The target is alpha-ribazole phosphatase from Aquificota.

Target sequence: MPKIILVRHGKTIWNAEGRYQGKMDIPLNEEGKEQARRVGEALKDFPVKAVYSSPLSRCLDTAREIAKHHGLEVRVKEGFKEIDHGEWEGMLASEVEEKYPELLKLWREKPAEVKMPGEGGESLKDVYDRAVKAFEEVVKEHGEDDLIVIVGHDATNKVLMCYLLGVDLNKFWAFKQANCGITVVEYEPSTKRVIVHVANATGHLGKEIDFEVQKAL

Starting minibinder sequence: QRFRTESERYAENARKLFRRGDPEPAVRFLFDLIDLARRDGDPEALAKFQGVLEAFLESPEGREALRRVQ

Computed backbone of the complex, before any changes:
Amino acid sequence: MPKIILVRHGKTIWNAEGRYQGKMDIPLNEEGKEQARRVGEALKDFPVKAVYSSPLSRCLDTAREIAKHHGLEVRVKEGFKEIDHGEWEGMLASEVEEKYPELLKLWREKPAEVKMPGEGGESLKDVYDRAVKAFEEVVKEHGEDDLIVIVGHDATNKVLMCYLLGVDLNKFWAFKQANCGITVVEYEPSTKRVIVHVANATGHLGKEIDFEVQKAL
Amino acid sequence: QRFRTESERYAENARKLFRRGDPEPAVRFLFDLIDLARRDGDPEALAKFQGVLEAFLESPEGREALRRVQ
Repeated sequence: MPKIILVRHGKTIWNAEGRYQGKMDIPLNEEGKEQARRVGEALKDFPVKAVYSSPLSRCLDTAREIAKHHGLEVRVKEGFKEIDHGEWEGMLASEVEEKYPELLKLWREKPAEVKMPGEGGESLKDVYDRAVKAFEEVVKEHGEDDLIVIVGHDATNKVLMCYLLGVDLNKFWAFKQANCGITVVEYEPSTKRVIVHVANATGHLGKEIDFEVQKAL
Repeated sequence: QRFRTESERYAENARKLFRRGDPEPAVRFLFDLIDLARRDGDPEALAKFQGVLEAFLESPEGREALRRVQ
């Protein structure tokens, strides 16, 4: 079974402000660049065979910090792009609450029932369809015992966890994803057998345990 | 990844945000991009982001957004 390291991109300007990003190409902030450097260091001594990334720069820059230690080029997968938040992109969580109070409530309670408002806005099902396809394509390129890295986003990585564990997309919020947190999954595509070796490890970032609810939701 | 391509993409994202009627987030984003370009020692990106900011400030809503960000 290949092992997959799922990494969420480093912190961005809009993460720090509590703004919805979606498909907007927002770069890492200074803390996020340091987080990317640290996750690269944490993985440097493992036999990483390949590094895949969302096309968005926050993921690409994080992925490059990992790939450089292994002499690898980053391989871009469009299917790993973040959920298109539609009209919420660029808005503060408080602004969304004022303008879309019922939709935000539904997003928190039954996120699988939400389609983001506006042109191009996605549902978790839309993300699932493209991200699972991209994930299966990536996994098919690797053999037994290969170790690969996928750098993605909060929603996309959580949707992949739902797929891997066979859980309802309404459980999406059950998975916390820190910026540059490390999740390690072993996956057999022929049987769909899954082992979660590590879930959202942050020790390499100078944090041991974080009991706080994930913000910017 | 093309350095010029990335800065053009960031500039276009700031323009999109401004055109959507959110000039304050657009100006804030440009300030952060300018700071990153200075720290990275990237004069081409810096000039590009400063030019986009100058274009926003030709409008009243852009000038008001600058006052709010500062």

Every structure and outcome here is a computed view of the interface, not a laboratory measurement.

## Round 1: Phe29Leu/Leu33Phe

Both replacements fall in the binder's second helix, where Phe29 lies against the target's Ile13, Ile26 and Pro27, and Leu33 also meets Pro27. Once they are introduced, the predicted interaction weakens, so the starting design remains the baseline.

The variant cannot be placed reliably on the target, leaving its contacts unknown. Since the pair merely exchanges two hydrophobic side chains, it probably matters where the aromatic ring sits.

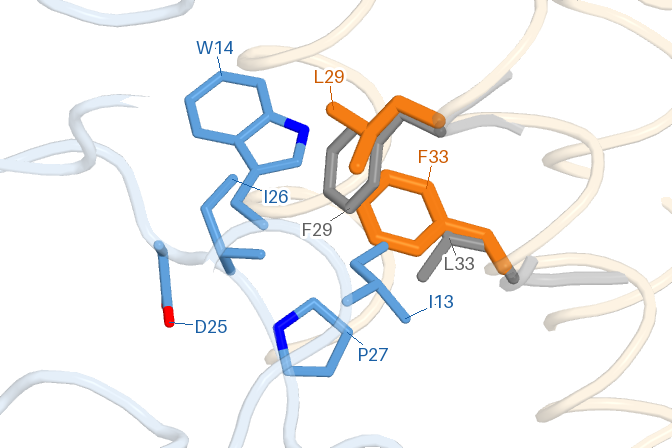
Phe29Leu/Leu33Phe, with old side chains in gray, new ones in orange and target residues, including Ile13, Ile26 and Pro27, in blue. Throughout, dashed lines are the polar contacts of just the one model drawn; the text goes by what most predictions agree on, which may be fewer bonds.

## Round 2: Tyr10Ser/Leu36Tyr

Tyr10, in the binder's first helix, rests on the target's Asp25, Pro27 and Ser57 and hydrogen-bonds to that serine. Binder Leu36 reaches the same proline from the second helix. The predicted outcome is a loss of binding, and the baseline stays.

No dependable pose emerges. Serine may leave a gap where the ring was, or tyrosine may crowd the proline, but the effects cannot be separated.

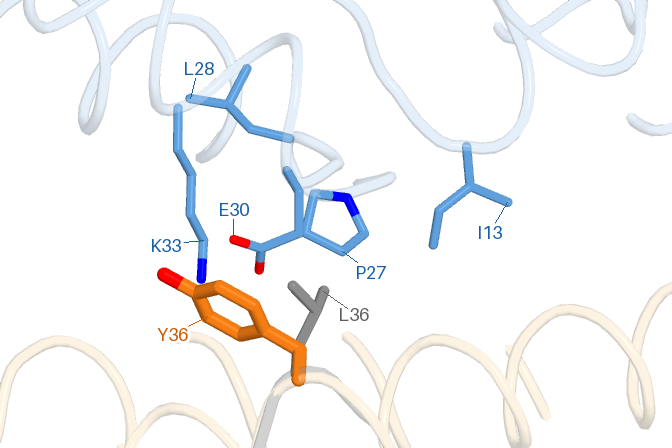
Leu36Tyr, laid onto the baseline pose, near target Pro27, Glu30 and Lys33.

## Round 3: Gln1His/Arg20Asp

The binder's terminal Gln1 has no lasting contact, while Arg20, in its first helix, hydrogen-bonds to the backbone of target Gly86. Swapping in this pair is expected to leave a weaker binder, and neither replacement is kept.

The variant's placement is uncertain. Asp20 is the likelier culprit, since it would bring a negative charge toward the target's Glu87 and Glu89.

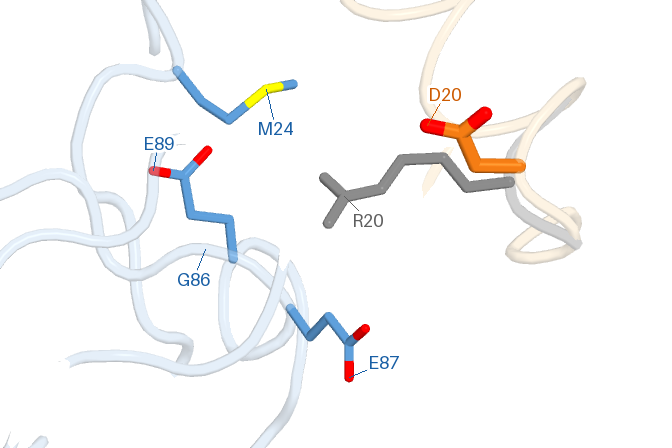
Arg20Asp, superimposed on the baseline pose, with target Met24, Gly86, Glu87 and Glu89.

## Round 4: Pro25Asn

Pro25, in the binder's second helix, sits against target Arg19. With Pro25Asn, predicted binding improves, and this becomes the baseline.

Asn25 hydrogen-bonds to that arginine, which a proline side chain cannot do, and this plausibly explains the gain. Elsewhere, binder Tyr10 shifts its packing from target Ser57 to Ile26, binder Arg28 loses its salt bridge to target Glu17, and binder Asp40 nears the like-charged target Glu30.

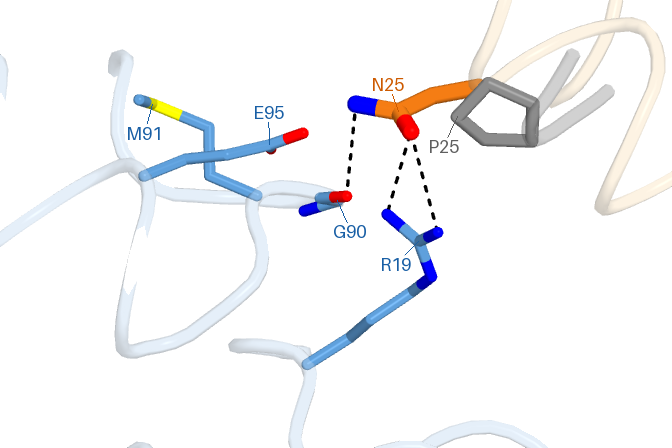
Pro25Asn beside target Arg19, Gly90, Met91 and Glu95.

## Round 5: Tyr10His/Arg20Asn

In this baseline, binder Tyr10 covers target Asp25, Ile26 and Pro27 and still hydrogen-bonds to Ser57, while binder Arg20 bonds to the backbone of target Glu89. As far as modelled binding goes, replacing both is strongly detrimental, and the pair is dropped.

There is no trustworthy pose to inspect. Histidine offers a smaller, more polar ring, and asparagine lacks arginine's reach and charge, so either could contribute.

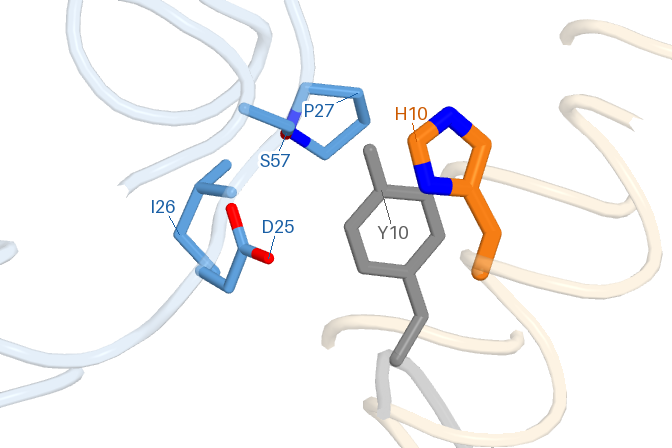
Tyr10His with target Asp25, Ile26, Pro27 and Ser57.

## Round 6: Asn25Ile/Asp32Leu

Two polar residues in the binder's second helix become hydrophobic. Asn25 hydrogen-bonds to target Arg19, and Asp32 touches target Ile13 close to the negative charge of Glu17. Think of this pair as a large downgrade to predicted binding; the baseline is unchanged.

The complex is too uncertain to read. Leucine looks reasonable beside target Ile13, whereas isoleucine gives up the side-chain hydrogen bond, so suspicion leans toward position 25 without clearing position 32.

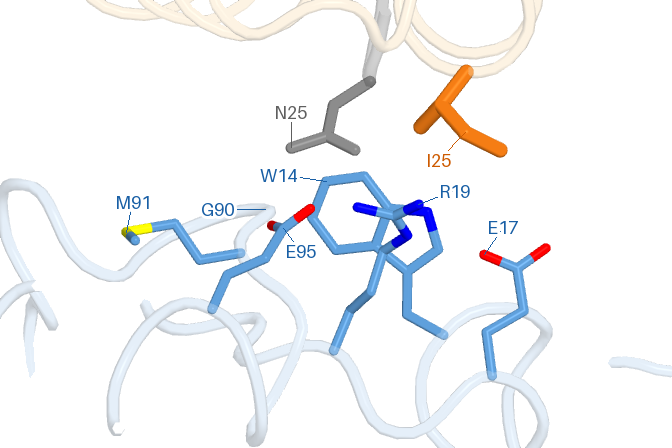
Asn25Ile among target Trp14, Glu17, Arg19 and Gly90.

## Round 7: Thr5Glu

Thr5 lies in the binder's opening loop and makes no steady contact. Once Thr5Glu is introduced, the computed interaction persists essentially unaltered, and the baseline keeps threonine.

Glu5 finds no partner either, although binder Tyr10 regains its packing against target Ser57. The new charge is probably too far from the target to matter.

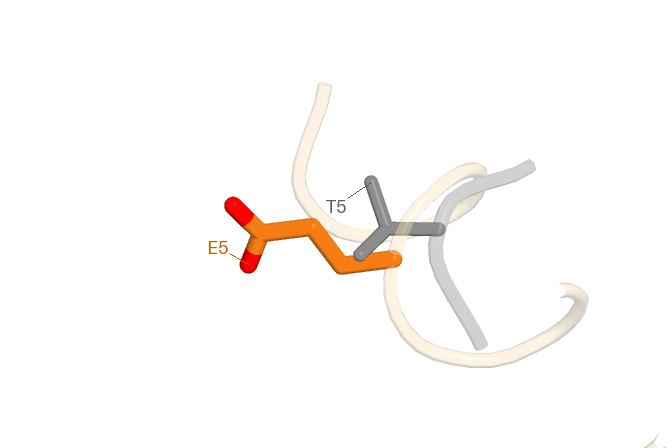
Thr5Glu, with no target residue close enough to be drawn.

## Round 8: Arg2Lys/Asn25Trp

Arg2, in the same binder loop, forms a salt bridge with target Asp61 in the baseline, and binder Asn25 bonds to target Arg19. The outcome of replacing them is a predicted loss of binding, so both stay as they were.

The variant settles into no clear pose. Lysine preserves the charge, which makes the bulky tryptophan, in place of a small polar group, the more plausible cause.

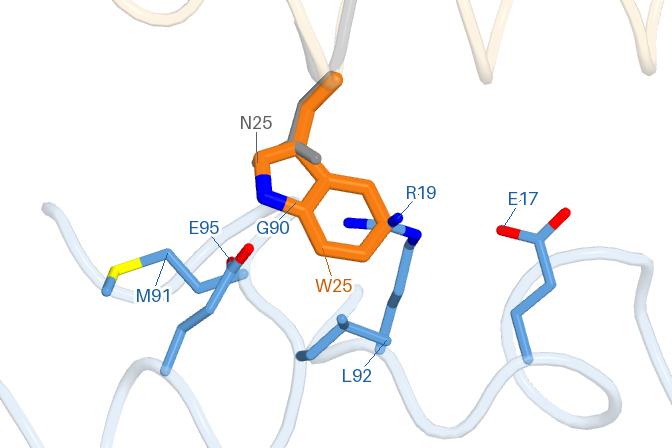
Asn25Trp, laid onto the baseline pose, near target Arg19, Gly90, Met91 and Leu92.

## Round 9: Leu17Ala

Leu17 projects from the binder's first helix onto target Trp14. Swapping in alanine is predicted to leave a much weaker binder, and leucine is retained.

Although no reliable contacts can be read, the loss belongs to this replacement alone. Alanine is presumably too short to cover the indole ring, suggesting that this hydrophobic contact is an anchor.

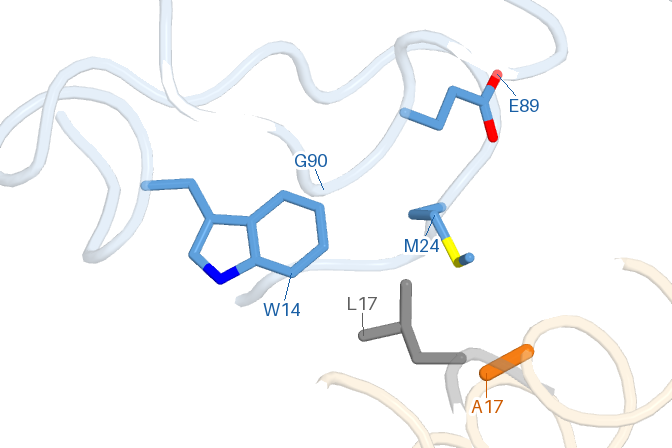
Leu17Ala with target Trp14, Met24, Glu89 and Gly90.

## Round 10: Glu6Arg/Arg20Tyr

Glu6, early in the binder's first helix, touches target Ser57 and sits near the like-charged Asp61. Binder Arg20 bonds to the backbone of target Glu89. With this pair, modelled binding weakens, and the baseline stands.

The new arrangement is unresolved. Arginine at position 6 ought to relieve repulsion, so losing Arg20 may outweigh that benefit, though the incoming arginine could also fit poorly.

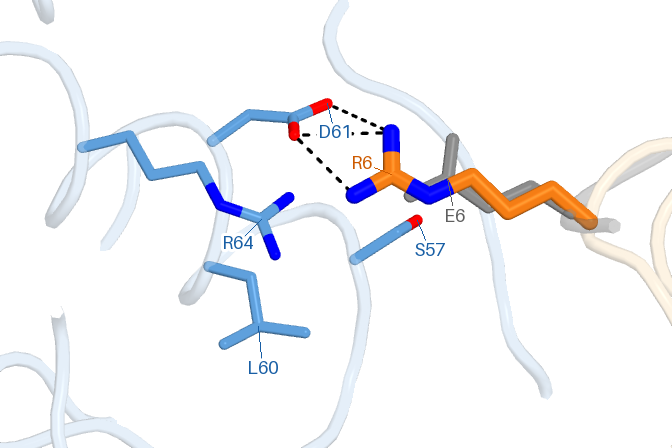
Glu6Arg near target Ser57, Leu60, Asp61 and Arg64.

## Round 11: Arg2Glu/Leu33Ser

Binder Arg2 pairs with target Asp61, and binder Leu33 leans on target Pro27. For predicted binding, these replacements are detrimental, and neither is carried forward.

Without a credible pose, two explanations remain open. Glutamate could turn an attraction into a repulsion, and serine could strip hydrophobic cover from the proline.

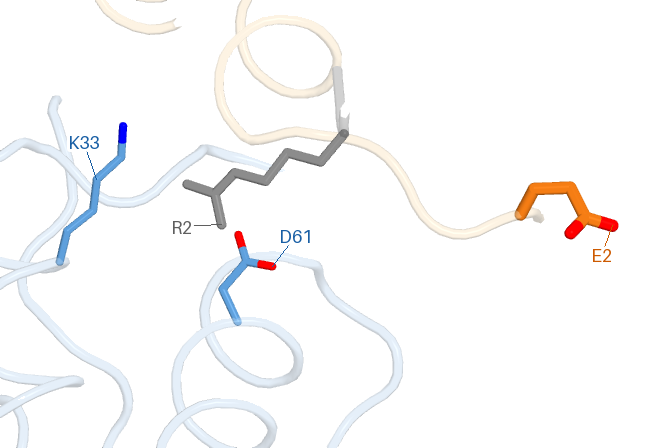
Arg2Glu, superimposed on the baseline pose, with target Lys33 and Asp61.

## Round 12: Phe29Tyr/Leu36Tyr

Binder Phe29 now nestles among target Ile13, Trp14 and Ile26, while binder Leu36 contacts target Pro27. Think of the two tyrosines as a severe downgrade to expected binding; both are discarded.

The prediction gives no firm placement. A hydroxyl at position 29 may be buried without a partner, and the ring at 36 may be too large. Leu36Tyr also features in the round 2 loss, but there too it has a companion.

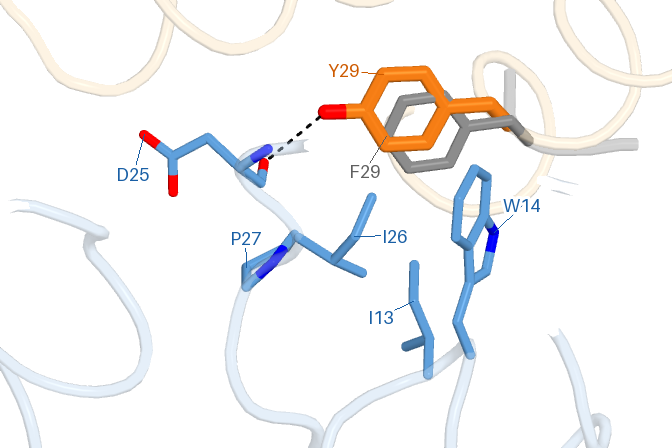
Phe29Tyr with target Ile13, Trp14, Ile26 and Pro27.

## Round 13: Phe29Ser

Here binder Phe29, with its contacts to target Ile13, Trp14 and Ile26, is replaced alone. Once serine is introduced, the predicted interaction weakens sharply, and phenylalanine stays.

The binder no longer docks convincingly, most likely because serine cannot fill this hydrophobic patch. The earlier leucine and tyrosine variants are consistent with a preference for a large, wholly nonpolar ring.

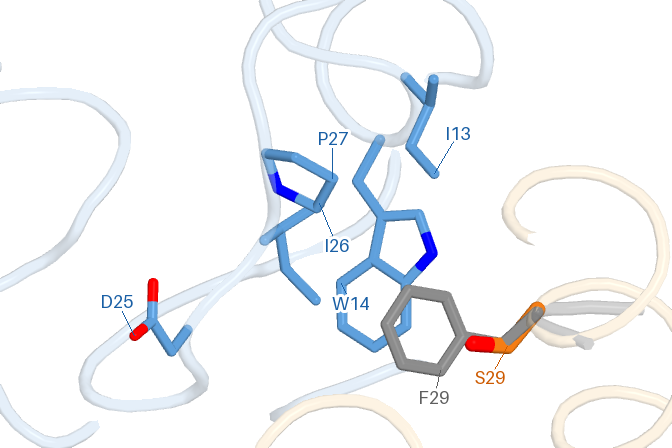
Phe29Ser beside target Ile13, Trp14, Ile26 and Pro27.

## Round 14: Asp22Lys/Asn25Thr

Asp22, in the loop between the binder's first two helices, has no stable contact, and binder Asn25 hydrogen-bonds to target Arg19. The computed outcome is a gain in binding, and both replacements enter the baseline.

Thr25 keeps the hydrogen bond and also packs against the arginine. Lys22 bonds to the backbone of target Glu89, while binder Arg20 lets go of it. A positive charge probably suits this acidic target loop, and threonine offers both a hydroxyl and a methyl group, but neither replacement can take sole credit.

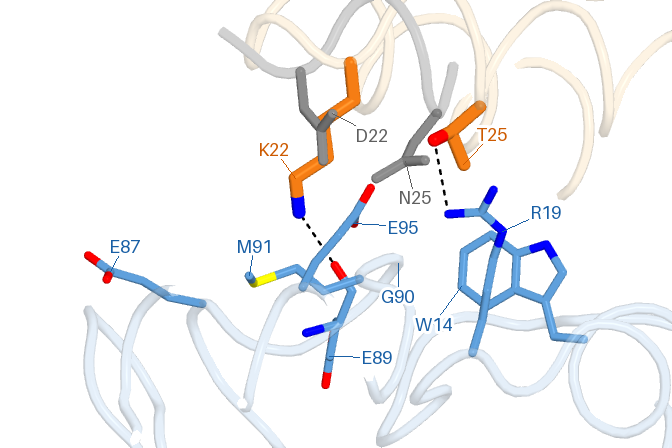
Asp22Lys/Asn25Thr with target Arg19, Glu87, Glu89 and Gly90.

## Round 15: Glu6Lys

Binder Glu6 still touches target Ser57, with its carboxylate near that of Asp61. Swapping in lysine is expected to make a stronger binder, and it joins the baseline.

Lys6 keeps the serine contact and forms a salt bridge with target Asp61, so turning repulsion into attraction is the likely reason. This points toward Arg20Tyr as the trouble in round 10, although arginine and lysine need not be interchangeable at position 6.

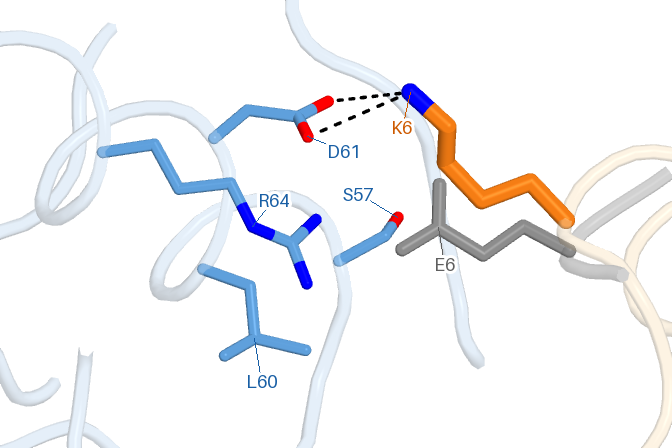
Glu6Lys near target Ser57, Leu60, Asp61 and Arg64.

## Round 16: Arg9Ser/Asn13Thr

In the binder's first helix, Arg9 forms a salt bridge with target Asp25, while Asn13 bonds to that residue's backbone and touches target Met24. With these replacements, predicted binding improves, and both are kept.

Ser9 packs against and hydrogen-bonds to the aspartate, and Thr13 preserves the asparagine's contacts. Binder Arg20 now rests on target Met24, and binder Arg28 is no longer close to the like-charged target Arg19. Shorter side chains may let the helix seat better, though the contacts do not fully explain a gain that costs a salt bridge.

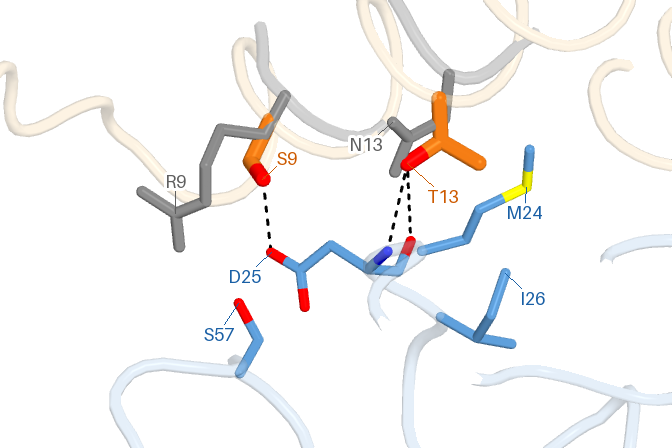
Arg9Ser/Asn13Thr with target Met24, Asp25, Ile26 and Ser57.

## The resulting design

The round 16 design is the best overall and is predicted to bind far better than the start, with a confidently modelled interface. It carries Glu6Lys/Arg9Ser/Asn13Thr/Asp22Lys/Pro25Thr.

Final sequence: QRFRTKSESYAETARKLFRRGKPETAVRFLFDLIDLARRDGDPEALAKFQGVLEAFLESPEGREALRRVQ

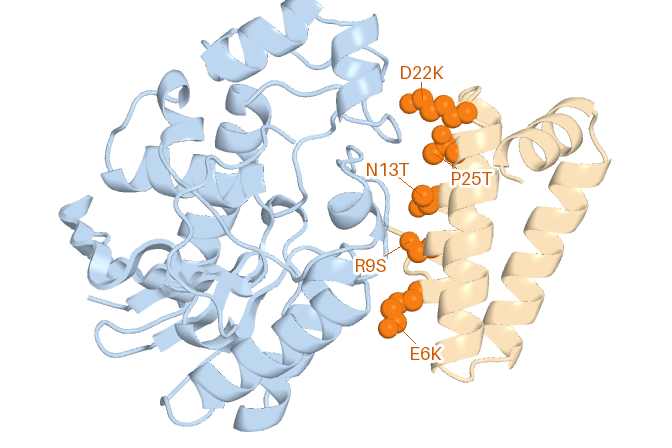
The whole final complex, with the target in pale blue, the binder in pale orange and side chains that differ from the start as orange spheres.

## What this target wants

The predictions favor a hydrophobic center built on binder Leu17, against target Trp14 and Met24, and binder Phe29, against target Ile13, Trp14, Ile26 and Pro27. Cutting either back to a small side chain is enough for a large predicted loss. Binder Tyr10, Leu33 and Leu36 complete the cover over target Pro27 and seem worth keeping, though that evidence comes only from paired replacements.

Around this center, the predictions favor positive charge facing the target's acidic patches. The clearest case is binder Lys6 opposite target Asp61, with less direct support for binder Arg20 and Lys22 by the target's Glu87 to Glu89 loop. Compact polar side chains appear to suit binder positions 9 and 13, beside target Met24 and Asp25, and position 25, beside target Arg19, where the final threonine packs without retaining its earlier hydrogen bond.

The designs that fare worse in prediction shrink or rearrange the hydrophobic center, add tyrosines to it, give up binder Arg20, or put a bulky hydrophobic residue at binder position 25.